The target is GTP cyclohydrolase 1 from Actinomycetota, the enzyme that begins pterin synthesis from GTP.

Target sequence: MTPIDQPRIEAAVRELLAAVGEDLARPGLEATPRRVAESYAEFFSGVGVDAAQVVRDSVVPAEADQSGELVIVRDIRFRSMCEHHLLPFVGVAHIAYVPGREIVGLGALPRLVDTVASRAQLQERLGEEIAQALSDGAEPTGVLVVLDAAHGCVTTRGPRQSDSSTVTLASRGSLTGPAAREEAMALIGAPHDGRSA

The starting binder is an 87-residue minibinder: MEVIAKSNPLELLYADLQDLIKDEKVEDVQLVYEGEVVETLKKVGGEVEVKVKDIPEKDRQHFTLVVIYKDGTSTEEPVTFIRIKKR

Here is the predicted structure of the unmutated complex.
């Protein structure tokens, strides 16, 4: 895993600002290249990281009553960078899996999402890579990853549909079956702790 | 985040507790339910002492995972458990 070259990012940002016609000497932009470099070290912190290993490091043997019992962790917030224009997209991830021999630590699932999302991505690829990493790391009987995200290139360009979002699904194993997928999706969509009362 | 499962919430947190116990920076871990500590993980020498209390079954339960570090800092992570009813 190679450390992110922040000085190189800083220099590139200076060139970008100059190329778009900004005055680099004005006080508001003095620290901008450094701040962008610091932010990009975060935004791309998952480049080159083995996502399956993140999962593998956090598994424990499943108890007999845990194997085969659906587990859903929903409302995992994430931010990623769209590879087309390097504009951010943000949303929530919902992960369902059916344990095999191992249970994944619940904190590992947000870390998995953050790792894969902290790369130049497409929403469909992001979902597929999360599903694959979970499959490789914990060998569950089934996986379903649902991403619901808003994209800067859609919300800030064209007709300016600021409320729009895109939903994508990625699945493996037993959760590719229509009945099992429908059950998992219904549970993911169940009302939050903010019901009408 | 919310967790939806048939399993007991404490059993699902077990994997996280195992990771936290391995961290030499961690002094104590508490699971809090309705303002009361319902599970405590303490390091005593090289061993782990776990106390587990019965938690009332409800369709939706809100917990807070509190991690206390040796340097005096702590973190809190809210977790909501939603039980899947058997059919």

The site includes a target strand running through Ile72 and Arg74, and a nearby helix beginning at Leu106. Every structure and binding outcome here is computed, and none is measured. Each mutant is compared with the template, the best design so far.

## Mutant 1

What's the predicted binding outcome of p.Met1Leu/p.Ser7Ala/p.Ile82Ser?

Result: No meaningful shift, so the template stays. The binder's Met1 rests on target Val73, Leu106 and Pro110, while the shorter leucine reaches only Val73. Positions 7 and 82 have little contact to lose.

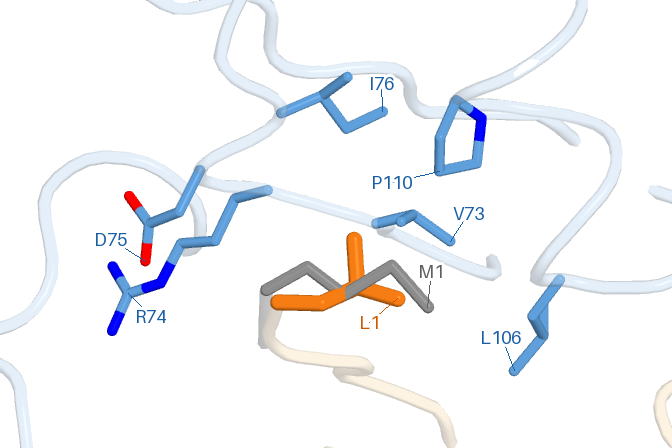
The p.Met1Leu site, with the old side chain gray, the new one orange, and target residues including Val73, Leu106 and Pro110 blue. These views use one predicted model apiece and draw its polar contacts as dashes; a bond that most other predictions lack is treated as absent in the text.

## Mutant 2

Assume p.Ser7Tyr/p.Ile82Glu were introduced. Is binding predicted to drop?

Result: Yes, it is predicted to drop. Binder Ser7 only grazes target Asp65 and Gln66, and Ile82 grazes target Arg74. The mutant has no reliable pose, so contacts cannot explain the loss.

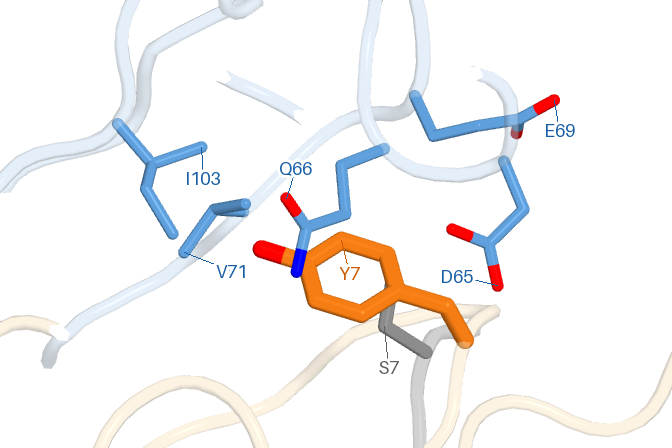
The p.Ser7Tyr site with target Asp65, Gln66 and Glu69.

## Mutant 3

What's the likely effect of p.Glu2Asp/p.Glu11Met?

Result: Likely no real change. Binder Asp2 keeps glutamate's backbone hydrogen bond and salt bridge to target Arg74, but loses target His192. Met11 removes a negative charge near target Asp65, with no net benefit.

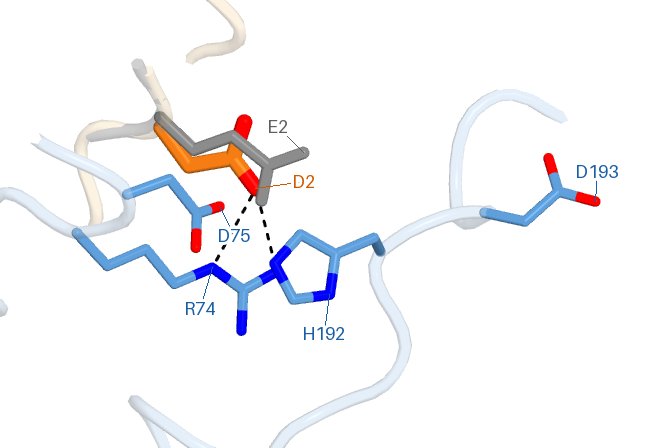
The p.Glu2Asp site with target Arg74, Asp75 and His192.

## Mutant 4

What's the predicted binding outcome of p.Glu11Met/p.Leu13Tyr?

Result: No meaningful shift. Binder Tyr13 lies against target Leu106 as leucine does, so an aromatic ring seems tolerated. Met11 again removes the like charge, but only brushes target Gln66 and Ile103.

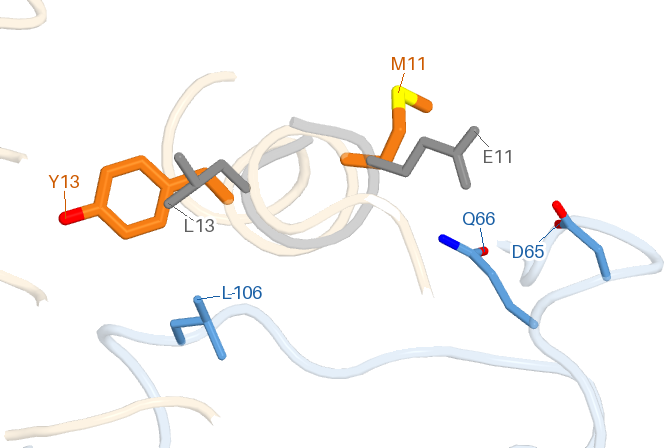
The p.Glu11Met/p.Leu13Tyr sites with target Asp65, Gln66 and Leu106.

## Mutant 5

Assume p.Met1Lys/p.Glu2Ser were introduced. Is binding predicted to drop?

Result: No, it is predicted to stay level. Binder Lys1 keeps methionine's contacts, probably through its long hydrocarbon stem. Ser2 gives up the salt bridge to target Arg74 but retains the backbone hydrogen bond, suggesting that the acid is dispensable.

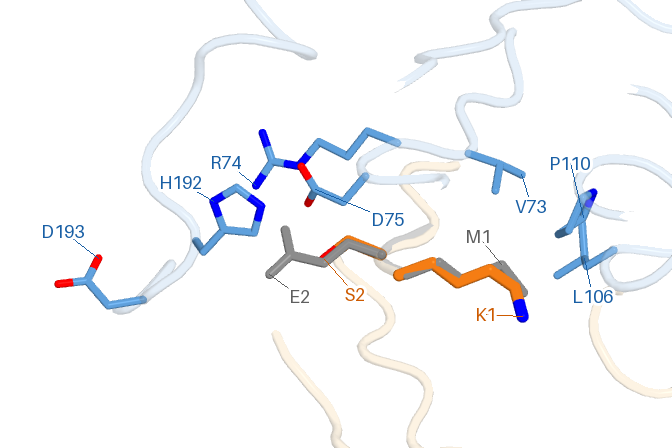
The p.Met1Lys/p.Glu2Ser sites with target Val73, Arg74, Leu106 and Pro110.

## Mutant 6

What's the likely effect of p.Leu13His/p.Asp19Phe?

Result: Likely a large loss in binding, with no dependable pose. Histidine puts a polar ring where binder Leu13 meets the greasy target Leu106. Phenylalanine replaces a small acid at the fringe of target Asp57, Ser58 and Arg111. Either could be responsible.

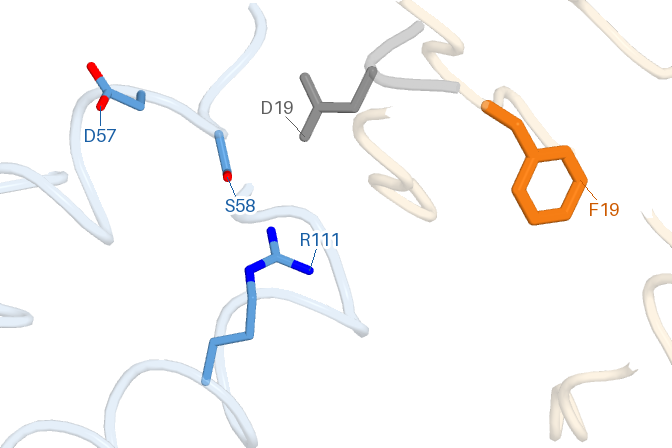
The p.Asp19Phe mutant laid onto the template's pose, with target Asp57, Ser58 and Arg111.

## Mutant 7

What's the predicted binding outcome of p.Glu2Gly/p.Phe81Tyr?

Result: A reduction, and the pose is uncertain. Glycine may loosen the binder strand that pairs with target Arg74. Alternatively, tyrosine's hydroxyl may sit poorly where binder Phe81 touches target Leu106.

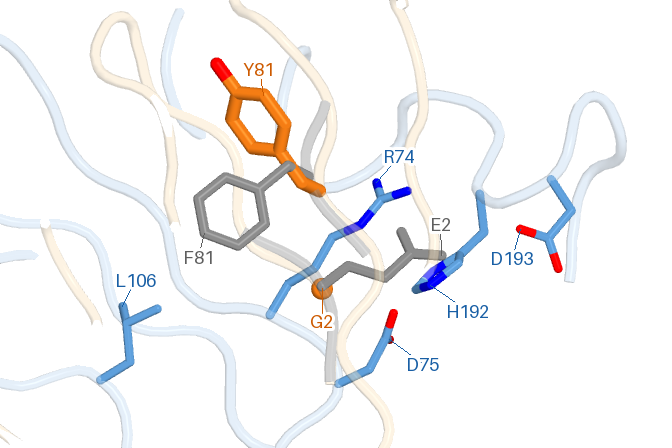
The p.Glu2Gly/p.Phe81Tyr sites with target Arg74 and Leu106.

## Mutant 8

Assume p.Glu2Lys/p.Ala15Leu were introduced. Is binding predicted to drop?

Result: Yes, it is predicted to drop sharply. Binder Lys2 would swap attraction to target Arg74 for repulsion, and leucine could crowd the spot where Ala15 meets target Val60. Without a trustworthy pose, both ideas remain guesses.

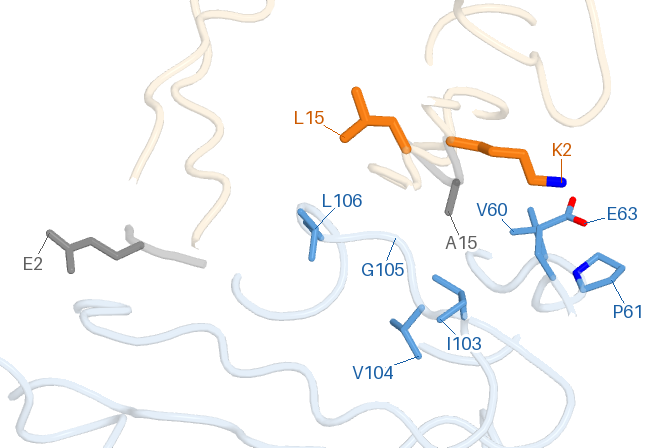
The p.Glu2Lys/p.Ala15Leu mutant laid onto the template's pose, with target Val60, Ile103 and Leu106.

## Mutant 9

What's the likely effect of p.Val3Leu/p.Thr80Ile?

Result: Likely a gain in binding, and this becomes the template. The mutated residues' contacts do not explain it: binder Leu3 touches target Leu106 more lightly than valine does, and position 80 still has no lasting contact. Elsewhere, binder Val79 meets target Leu106 and binder Arg60 no longer sits close to the like-charged target Arg74, so the benefit may be indirect.

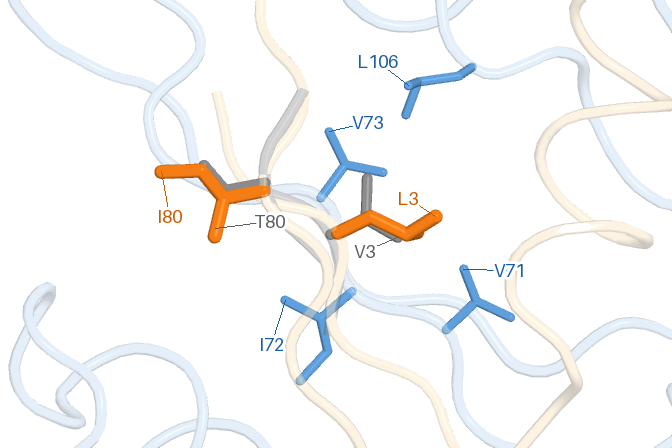
The p.Val3Leu/p.Thr80Ile sites with target Val71, Ile72, Val73 and Leu106.

## Mutant 10

What's the predicted binding outcome of p.Glu2Leu/p.Lys6Arg/p.Ile84Phe?

Result: A large reduction, with no credible pose. Binder Leu2 offers no polar partner for target Arg74, and Phe84 adds bulk where isoleucine meets target Leu187. Arg6 keeps the charge of a lysine that skims target Glu69. The causes cannot be separated.

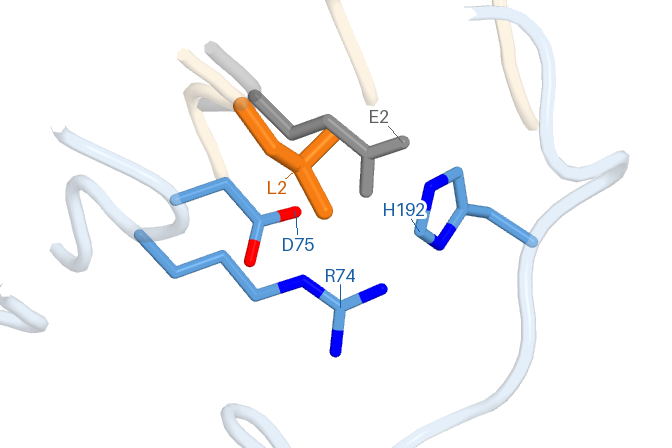
The p.Glu2Leu site with target Arg74, Asp75 and His192.

## Mutant 11

Assume p.Glu2Ser/p.Ile84Arg were introduced. Is binding predicted to drop?

Result: Yes, it is predicted to fall steeply, and no pose is convincing. Binder Ser2 is tolerated in mutant 5, so suspicion falls on Arg84, which brings a charge to the hydrophobic contact with target Leu187. The backgrounds differ, however, so this is only an inference.

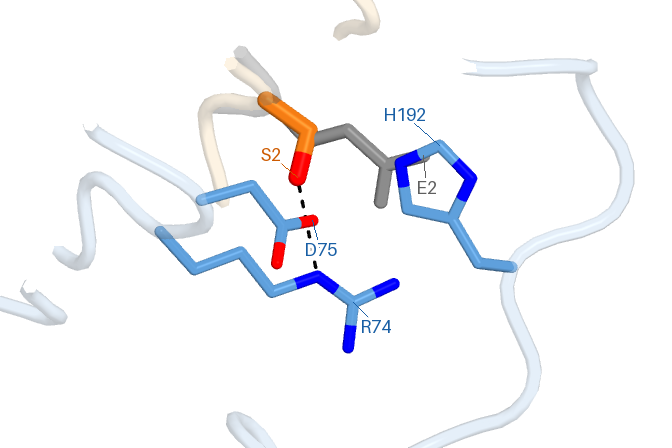
The p.Glu2Ser site with target Arg74, Asp75 and His192.

## Mutant 12

What's the likely effect of p.Glu2Ser/p.Pro9Lys/p.Asp16Leu?

Result: Likely a large gain in binding, making this the new template. Binder Ser2 trades the salt bridge to target Arg74 for a hydrogen bond and keeps the backbone pairing. Lys9 forms a salt bridge with target Glu63, where proline has no stable contact. Asp16 hydrogen-bonds to the backbone of target Leu106 and Gly107, whereas Leu16 covers the hydrophobic target Val71 and Ile103 and bonds to Leu106 through its own backbone.

The pose also shifts. Binder Lys6 extends the strand pairing to target Leu70, and binder Asp19 now holds the backbone at the start of the target helix. No single mutation can take the credit.

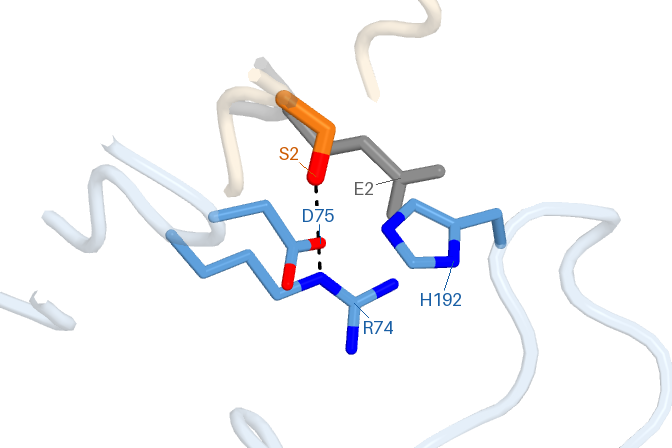
The p.Glu2Ser site with target Arg74, Asp75 and His192.

## Mutant 13

What's the predicted binding outcome of p.Val52Glu/p.Ile84Arg?

Result: A reduction. In the shifted pose, binder Ile84 lies on target Gly68 and Glu69. Arginine keeps only Gly68 and makes no salt bridge. Position 52 stays out of contact, though glutamate could unsettle the binder's own strand.

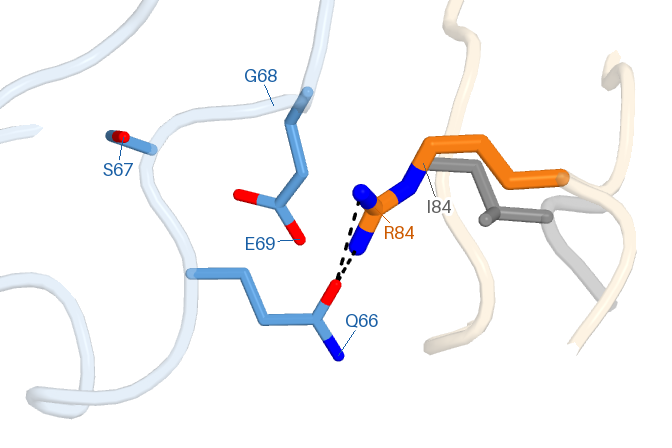
The p.Ile84Arg site with target Gly68 and Glu69.

## Mutant 14

Assume p.Ile4Val/p.Leu65Phe were introduced. Is binding predicted to drop?

Result: Yes, it is predicted to drop. Binder Val4 keeps isoleucine's contacts and adds packing on target Ile72, while Phe65 presses on target Leu106, which leucine only skims. However, binder Leu3 loses Leu106 and Met1 loses target Ile76, so the larger ring may be displacing useful packing.

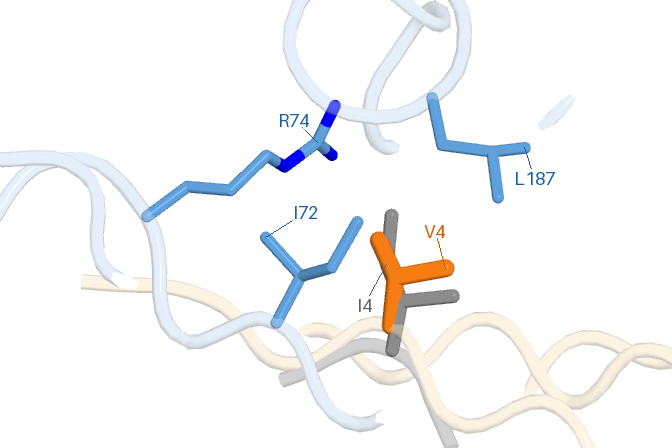
The p.Ile4Val site with target Ile72, Arg74 and Leu187.

## Mutant 15

What's the likely effect of p.Gln18Phe/p.Asp19Trp/p.Arg60Asn?

Result: Likely a large loss in binding. Binder Asp19 hydrogen-bonds to the backbone of target Leu106, Gly107 and Ala108 and forms a salt bridge with target Arg111. Tryptophan loses all of these and merely leans on target Ser58 and Gly105. Positions 18 and 60 have little or no contact before or after, which makes Trp19 the probable cause.

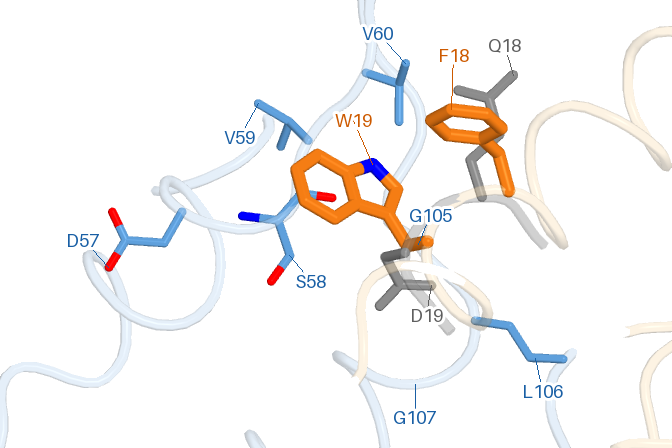
The p.Gln18Phe/p.Asp19Trp sites with target Ser58, Val60, Gly105 and Leu106.

## Mutant 16

What's the predicted binding outcome of p.Ile4Asn/p.Asp19Glu/p.Ile84Val?

Result: A large reduction, with no reliable pose. Binder Asn4 puts a polar group where isoleucine meets target Leu187. Glu19 keeps the charge but may be too long for aspartate's hydrogen bonds, and Val84 trims the side chain beside target Gly68 and Glu69. Any of them could contribute.

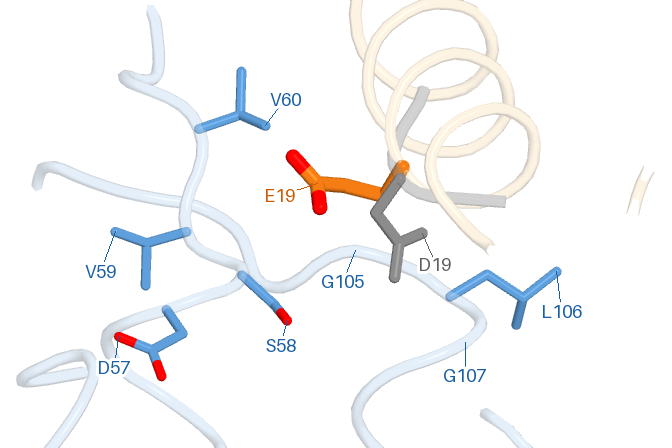
The p.Asp19Glu mutant laid onto the template's pose, with target Gly105, Leu106 and Gly107.

## The best design

Mutant 12 is best overall, with a confidently modelled interface and much better predicted binding than the start. It carries p.Glu2Ser/p.Val3Leu/p.Pro9Lys/p.Asp16Leu/p.Thr80Ile.

Final sequence: MSLIAKSNKLELLYALLQDLIKDEKVEDVQLVYEGEVVETLKKVGGEVEVKVKDIPEKDRQHFTLVVIYKDGTSTEEPVIFIRIKKR

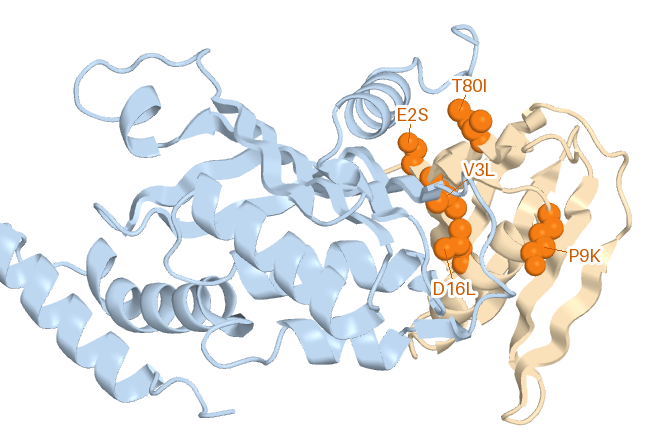
The final complex, target pale blue and binder pale orange, with side chains that differ from the start as orange spheres.

## What this target wants

The predictions favor a binder strand whose positions 2, 4 and 6 pair with the backbone of target Arg74, Ile72 and Leu70. A small polar serine suffices at position 2, while position 4 suits a hydrophobic side chain facing target Leu187. Binder lysines at 6 and 9 meet target Glu183 and Glu63.

They also favor hydrophobic cover, with binder Met1 and Leu3 on target Leu106, Leu12 on target Ile103, and Leu16 on target Val71 and Ile103. Binder position 19 appears to need a short acid, since an aspartate can accept backbone hydrogen bonds at the helix start while reaching target Arg111.

The changes to avoid are inferred from combined mutations: replacing binder Asp19 or Ile84, putting glycine, lysine or leucine at position 2, and making position 4 polar.